Designing a minibinder for a ChrR-like cupin domain

How does a small helical protein grip a surface that is oily in the middle and polar at the edges? That is the problem posed by this ChrR-like cupin domain from Pseudomonadota, whose strands display leucines and methionines bordered by charged side chains and loop backbone.

The target sequence: MDALKAVEKFPDNPEANDKLLRLVMGKVDIPDVEFEEMEPGLRNNVLIHVLFNNKNEDPVGSDAALIKYLPGAFVPLHLHRGYKMVLVLQGEYIENGEVHSPGSLIIRAPGTTHSMRSNSGCVILAMRDIPVKQLT

Our starting binder, three helices in 71 residues: MTREERFRAAMEIVFNSDSIEEKNAALEVALDIAEDAVEDLYKSAGVDVEKEKDNYVDQFERLKEGLRKSQ

Here is the predicted structure of the unmutated complex.
């Protein structure tokens, strides 16, 4: 657990440290592609379309996906073990109680927590980097 | 470098560099990776990217211009 303390200089809430950029963008059109339920049984009204991953080379490696939050979707607070970037492409995306619109770029350091929801629905692009080694 | 290696390297710069210019360049790399992923999405959907790209290309240009102005 000492390594988690060593990374406490990373922001627990990137909004407070200029790691949240509210850039201006219009709606990005999404072509007609198939979405799947994301973690059915654990997440309600959340769909995913994987863009790329490196599972063949690294089963716990980075990935990128579109995530569609249907109206009323909610994901409770959880911990991120790697870097995460979210770009809002469409709709209303709420993270840790703050509302974001298309063009919001949210970057989270390893060891941060957040919850997510959308009241009216949204599409985000999420990229994740999962650490190669666990801190123990 | 793979896209995930570029993403990790960019994020390390965003959080750890003392240079505004390096951070800005790293943020643009992250946006370039995101735009490339959207282009791949269009290709995978079987659409002609040249016919369909105006929307997402224009929006990503807006993002990058906004980033340059905010810095």

Every structure here is computed, and every effect on binding is a judgment drawn from a model's rating of the interface, with nothing measured.

1. Tyr42Ala is predicted to destabilize the complex severely. Tyr42, on the binder's second helix, lies against target Pro31 and hydrogen-bonds to the backbone of target Asp29. Alanine only grazes the proline, the binder shifts, and its Asn55 loses backbone hydrogen bonds too. The tyrosine probably holds this edge in register.

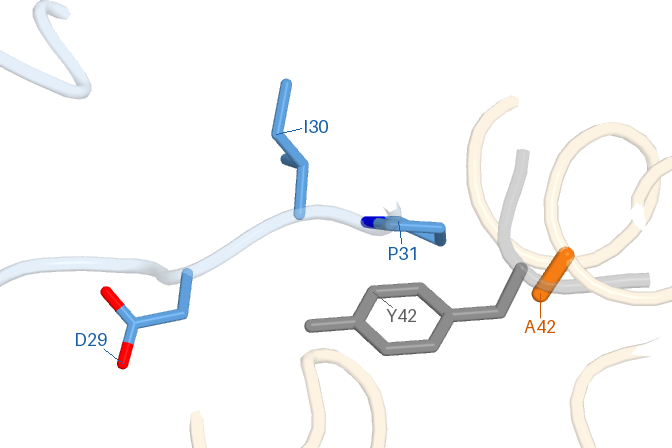
Tyr42Ala beside target Asp29, Ile30 and Pro31, with the old side chain gray, the new one orange and the target's residues blue. Throughout, dashed lines are the polar contacts of just the one model drawn; the discussion ignores those that don't recur across predictions.

2. Arg8Gln + Glu12Ser + Ala37Val comes out far behind in the prediction. Originally, binder Arg8 forms a salt bridge with target Asp129, Glu12 hydrogen-bonds to target Tyr83, and Ala37 nestles against target Leu51 and Phe52. The variant cannot be placed reliably, so lost polar pairing and crowding by valine both remain guesses.

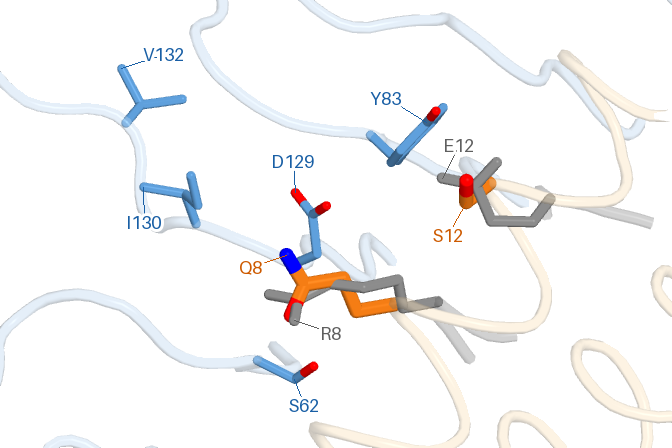
Arg8Gln and Glu12Ser, shown with target Tyr83, Asp129 and Ile130.

3. Glu12Arg + Asn16Phe + Gln59Leu is predicted to be deleterious. On the binder's first helix, arginine still touches target Tyr83 but drops the hydrogen bond, and phenylalanine hardly reaches the target. On the third, leucine gains target Leu87 but gives up glutamine's bond to the backbone of target Gly26. We cannot separate these effects.

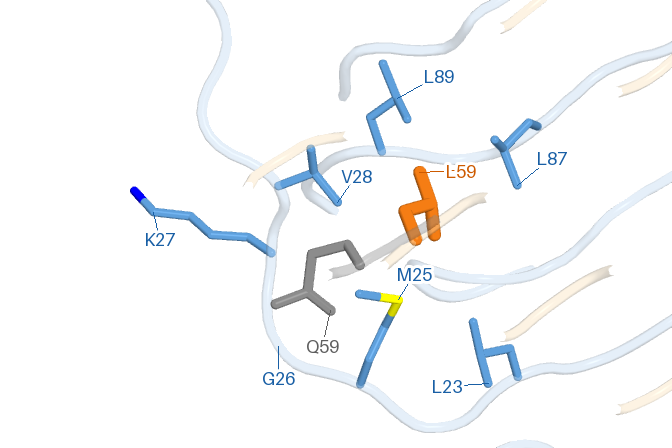
Gln59Leu among target Met25, Gly26, Val28 and Leu87.

4. With Glu4Asn + Asn16Ile + Leu63Met, the design falls behind in the prediction. Asparagine adds hydrogen bonds to target Asn54 and Ser62, where glutamate only rested, while isoleucine finds no lasting partner. Methionine keeps target Leu23 and Met25 but loses Leu87 and Gly103. Thinner packing may outweigh the new bonds, though no swap is tested alone.

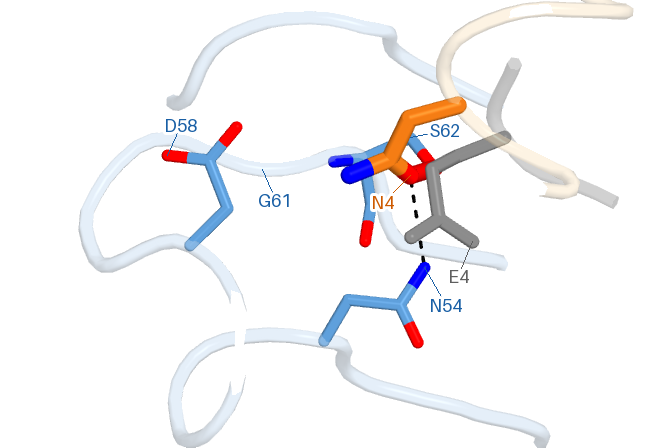
Glu4Asn near target Asn54, Gly61 and Ser62.

5. Gln59Trp is predicted to be neutral. Tryptophan retains the bond to target Gly26 and spreads onto target Leu87, Leu89 and Gly103. Meanwhile, binder Asn55 lets go of the neighboring target loop, perhaps cancelling the gain.

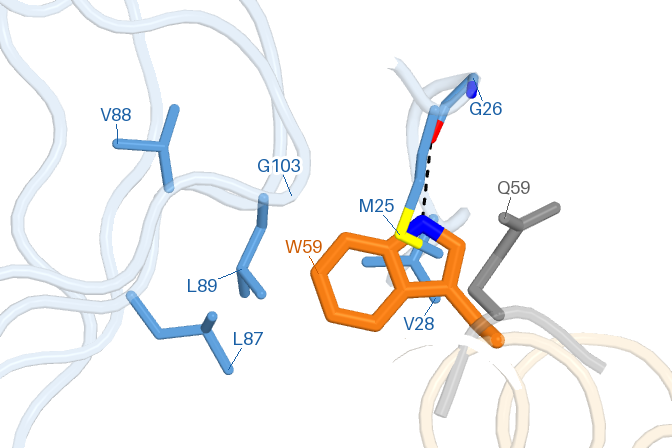
Gln59Trp with target Gly26, Leu87, Leu89 and Gly103.

6. For Phe7Tyr + Ala37Asp + Leu63Met, the prediction is a heavily destabilized complex, with no trustworthy binding position. All three original side chains meet nonpolar groups: Phe7 at target Met85 and Met127, Ala37 at target Leu51 and Phe52, and Leu63 at target Leu23 and Leu87. Burying aspartate's charge would be costly, but we cannot single it out.

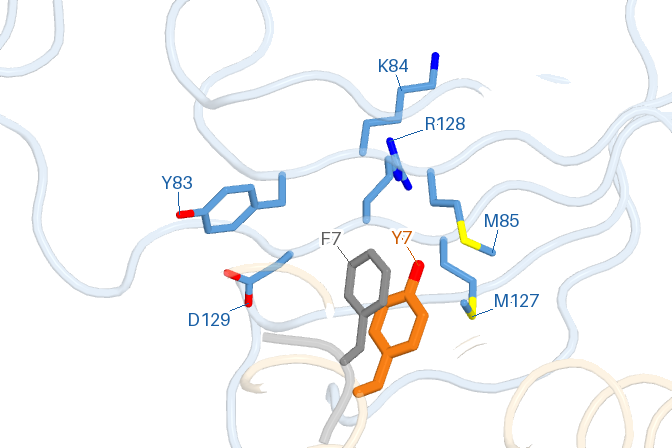
Phe7Tyr, laid onto the earlier design's pose, by target Met85, Met127 and Arg128.

7. Leu41Phe is predicted to be strongly deleterious. Leucine, on the binder's second helix, fills a pocket lined by target Ile30, Pro31, Val33, His49, Leu51 and Leu66. With phenylalanine, the model settles on no convincing arrangement. Both are hydrophobic, so the rigid ring is probably too large or the wrong shape.

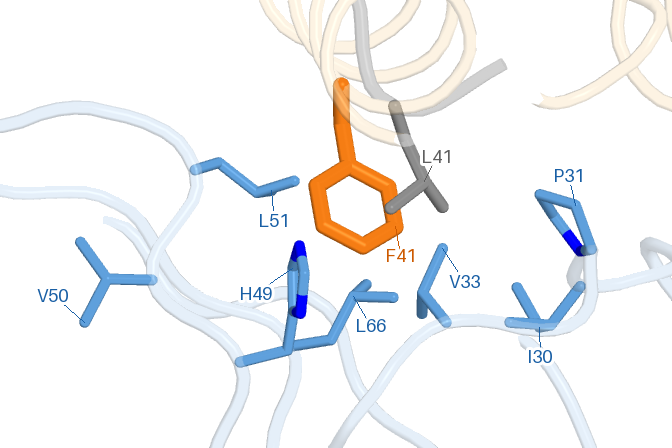
Leu41Phe, laid onto the earlier design's pose, amid target Ile30, Val33, His49 and Leu51.

8. Gln59Glu comes out about level in the prediction. Glutamate, nearly glutamine's twin in shape, keeps the contacts with target Met25, Gly26 and Val28, including the backbone bond, though binder Asn55 loses its own bonds. This position appears to tolerate charge as well as bulk.

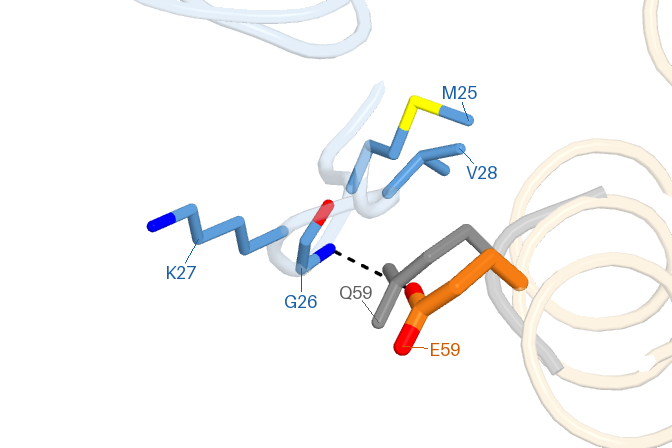
Gln59Glu alongside target Met25, Gly26 and Val28.

9. Glu4Lys is predicted to stabilize the complex. Near the start of the binder's first helix, glutamate merely leans on target Asn54 and Ser62. Lysine forms salt bridges with target Glu57 and Asp63 and also touches Asp129. A positive charge among these acids is the likely explanation, and we carry it forward in the best design so far.

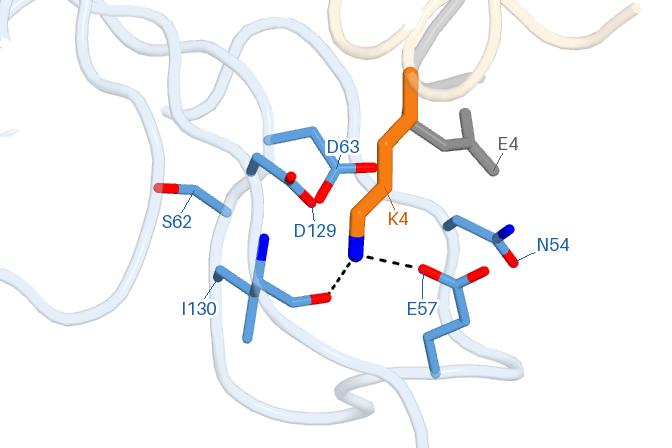
Glu4Lys with target Glu57, Asp63 and Asp129.

10. Ile33Leu makes little difference to the predicted outcome. On the binder's second helix, isoleucine touches target Phe52 and Met127, whereas leucine keeps only the methionine. Either isomer seems to provide enough nonpolar cover, and isoleucine stays.

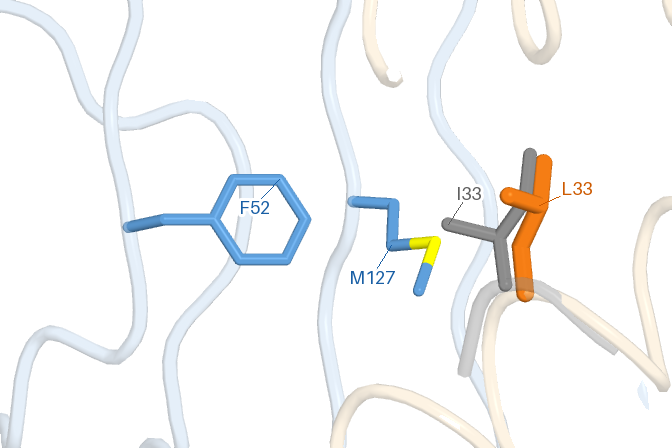
Ile33Leu next to target Phe52 and Met127.

11. Lys23Gln + Val38Ile + Gly66Gln comes out ahead in the prediction. On the binder's second helix, glutamine replaces a like-charge encounter with target Lys19 by a hydrogen bond, and isoleucine settles onto target Leu125, which valine only brushed. On the third, glutamine reaches beyond glycine to lie against target Leu23 and Val24 and bond to the latter's backbone. Each could help, so the credit is shared. All three join Lys4 in the best design so far.

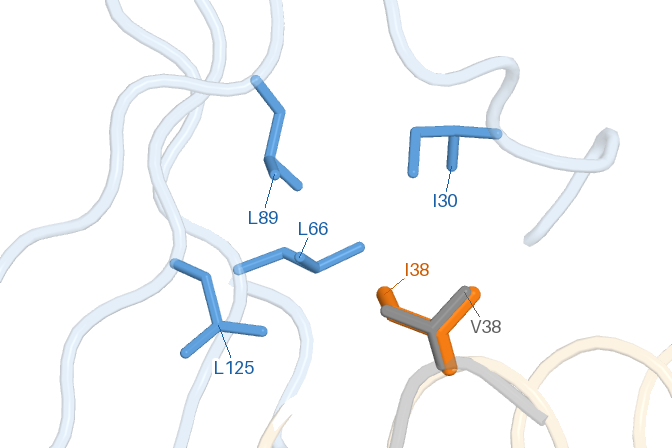
Val38Ile near target Ile30, Leu66, Leu89 and Leu125.

12. Ser70Leu is predicted to be neutral. Serine, in the binder's tail, has no persistent contact, and leucine only skims target Leu21. It probably buries too little surface to matter, and we keep serine.

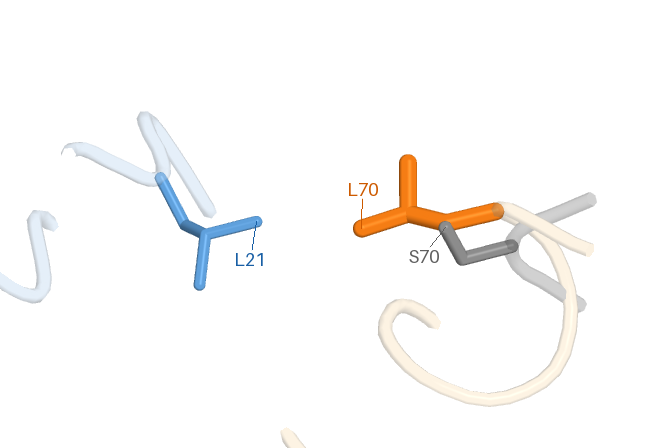
Ser70Leu and target Leu21.

13. Glu12Ile leaves the prediction essentially unchanged. Isoleucine still rests on target Tyr83 but cannot make glutamate's hydrogen bond. That bond therefore looks dispensable, which cautions us against blaming its loss for designs 2 and 3. Glutamate remains.

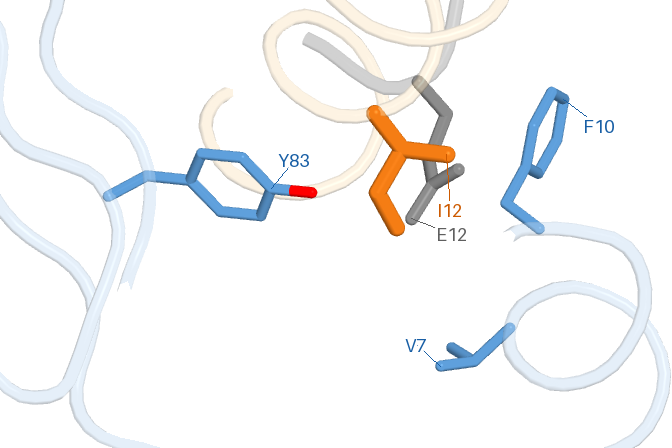
Glu12Ile with target Val7, Phe10 and Tyr83.

14. Gln66Glu is predicted to destabilize the complex. Glutamate stays against target Leu23 but loses Val24 and its backbone hydrogen bond. Plausibly, glutamine's amide donates that bond, which a carboxylate cannot do. Notice that the same exchange is tolerated at binder position 59, where the bond survives.

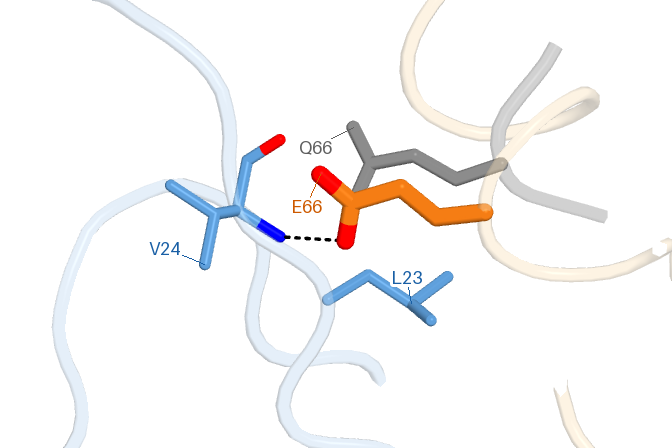
Gln66Glu beside target Leu23 and Val24.

15. Lys4Tyr + Met11Phe + Gln59Tyr trails by a wide margin in the prediction. Tyrosine at binder position 4 abandons the salt bridges and touches only target Ser62. Phenylalanine adds target Met85 to methionine's contacts with Tyr83 and Ile107, while Tyr59 moves the backbone bond from target Gly26 to Gly103. Given design 9, losing lysine probably contributes, but the other swaps may too.

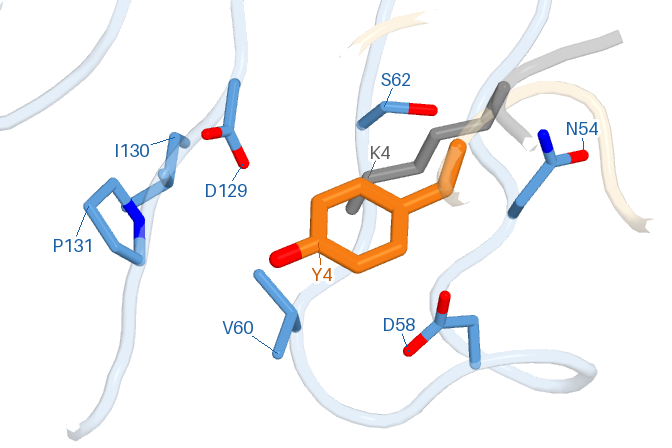
Lys4Tyr near target Asn54, Ser62 and Asp129.

16. Phe7Val is predicted to be deleterious. In the best design so far, this ring on the binder's first helix spans target Tyr83, Met85, Met127 and Arg128. Valine scarcely reaches Met127, and probably leaves the hollow underfilled.

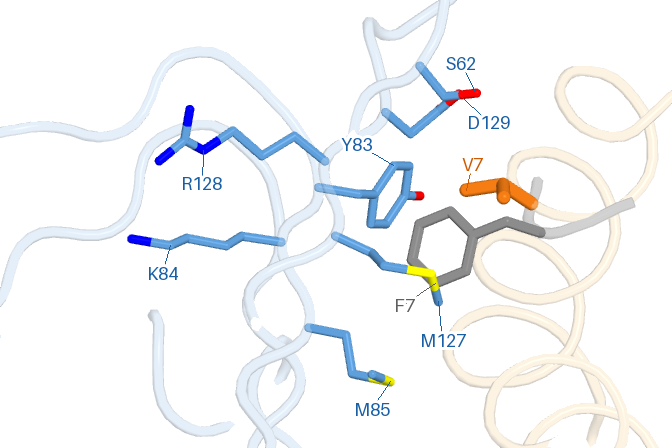
Phe7Val facing target Tyr83, Met85, Met127 and Arg128.

17. With Ile38Met, the prediction is roughly a tie. Methionine keeps isoleucine's contact with target Leu125 and extends to target Leu89. This nonpolar spot seems to accept the extra reach without rewarding it, so isoleucine is retained.

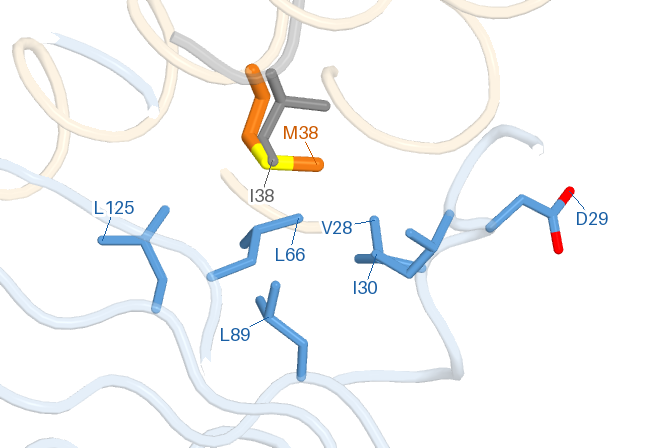
Ile38Met with target Leu89 and Leu125.

18. Phe7Met comes out behind in the prediction. Methionine touches target Met127 and Asp129 but misses the ring's contacts with target Tyr83, Met85 and Arg128. Together with valine's result, this suggests that a broad, flat side chain fits here better than a short or slender one.

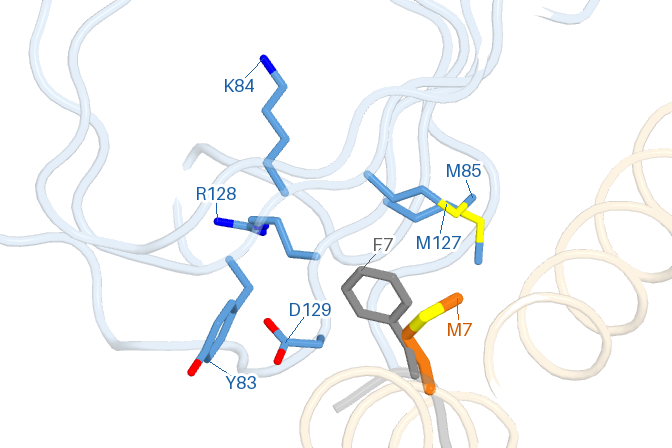
Phe7Met among target Tyr83, Met85, Met127 and Asp129.

The best design overall is design 11, carrying Glu4Lys + Lys23Gln + Val38Ile + Gly66Gln. It is predicted to improve on the starting binder, and its interface is modelled with confidence.

Its sequence: MTRKERFRAAMEIVFNSDSIEEQNAALEVALDIAEDAIEDLYKSAGVDVEKEKDNYVDQFERLKEQLRKSQ

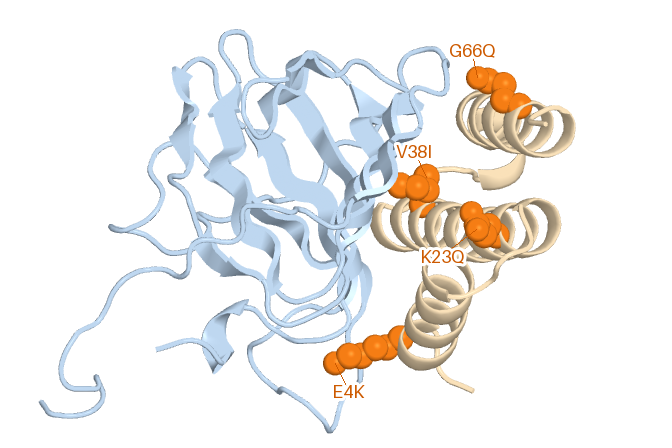
The whole final complex, with the target pale blue, the binder pale orange and the side chains that differ from the start as orange spheres.

So what does this target want? The predictions favor a closely fitted nonpolar core: the binder's Phe7 against target Met85 and Met127, Leu41 in the pocket by target Ile30 and Leu51, and Tyr42 on target Pro31. Small Ala37 and Leu63 also look worth keeping, although they change only in combination with other swaps. The binder's Phe15 covers target Tyr83 and Ile107 but is never varied.

At the edges, the predictions favor complementary polar groups: lysine at binder position 4 for target Glu57 and Asp63, and glutamine at 66 for the backbone of target Val24. Glutamine at 23, facing target Lys19, is favored as part of a group. Binder positions 12, 33, 38, 59 and 70 each accept at least one alternative without predicted gain.

The predictions argue against trading away the ring at binder position 7 or 42, putting phenylalanine at 41, and placing glutamate at 4 or 66. Extra hydrophobic contact alone brings no dependable predicted benefit, so each side chain needs the shape and charge that suit its own patch.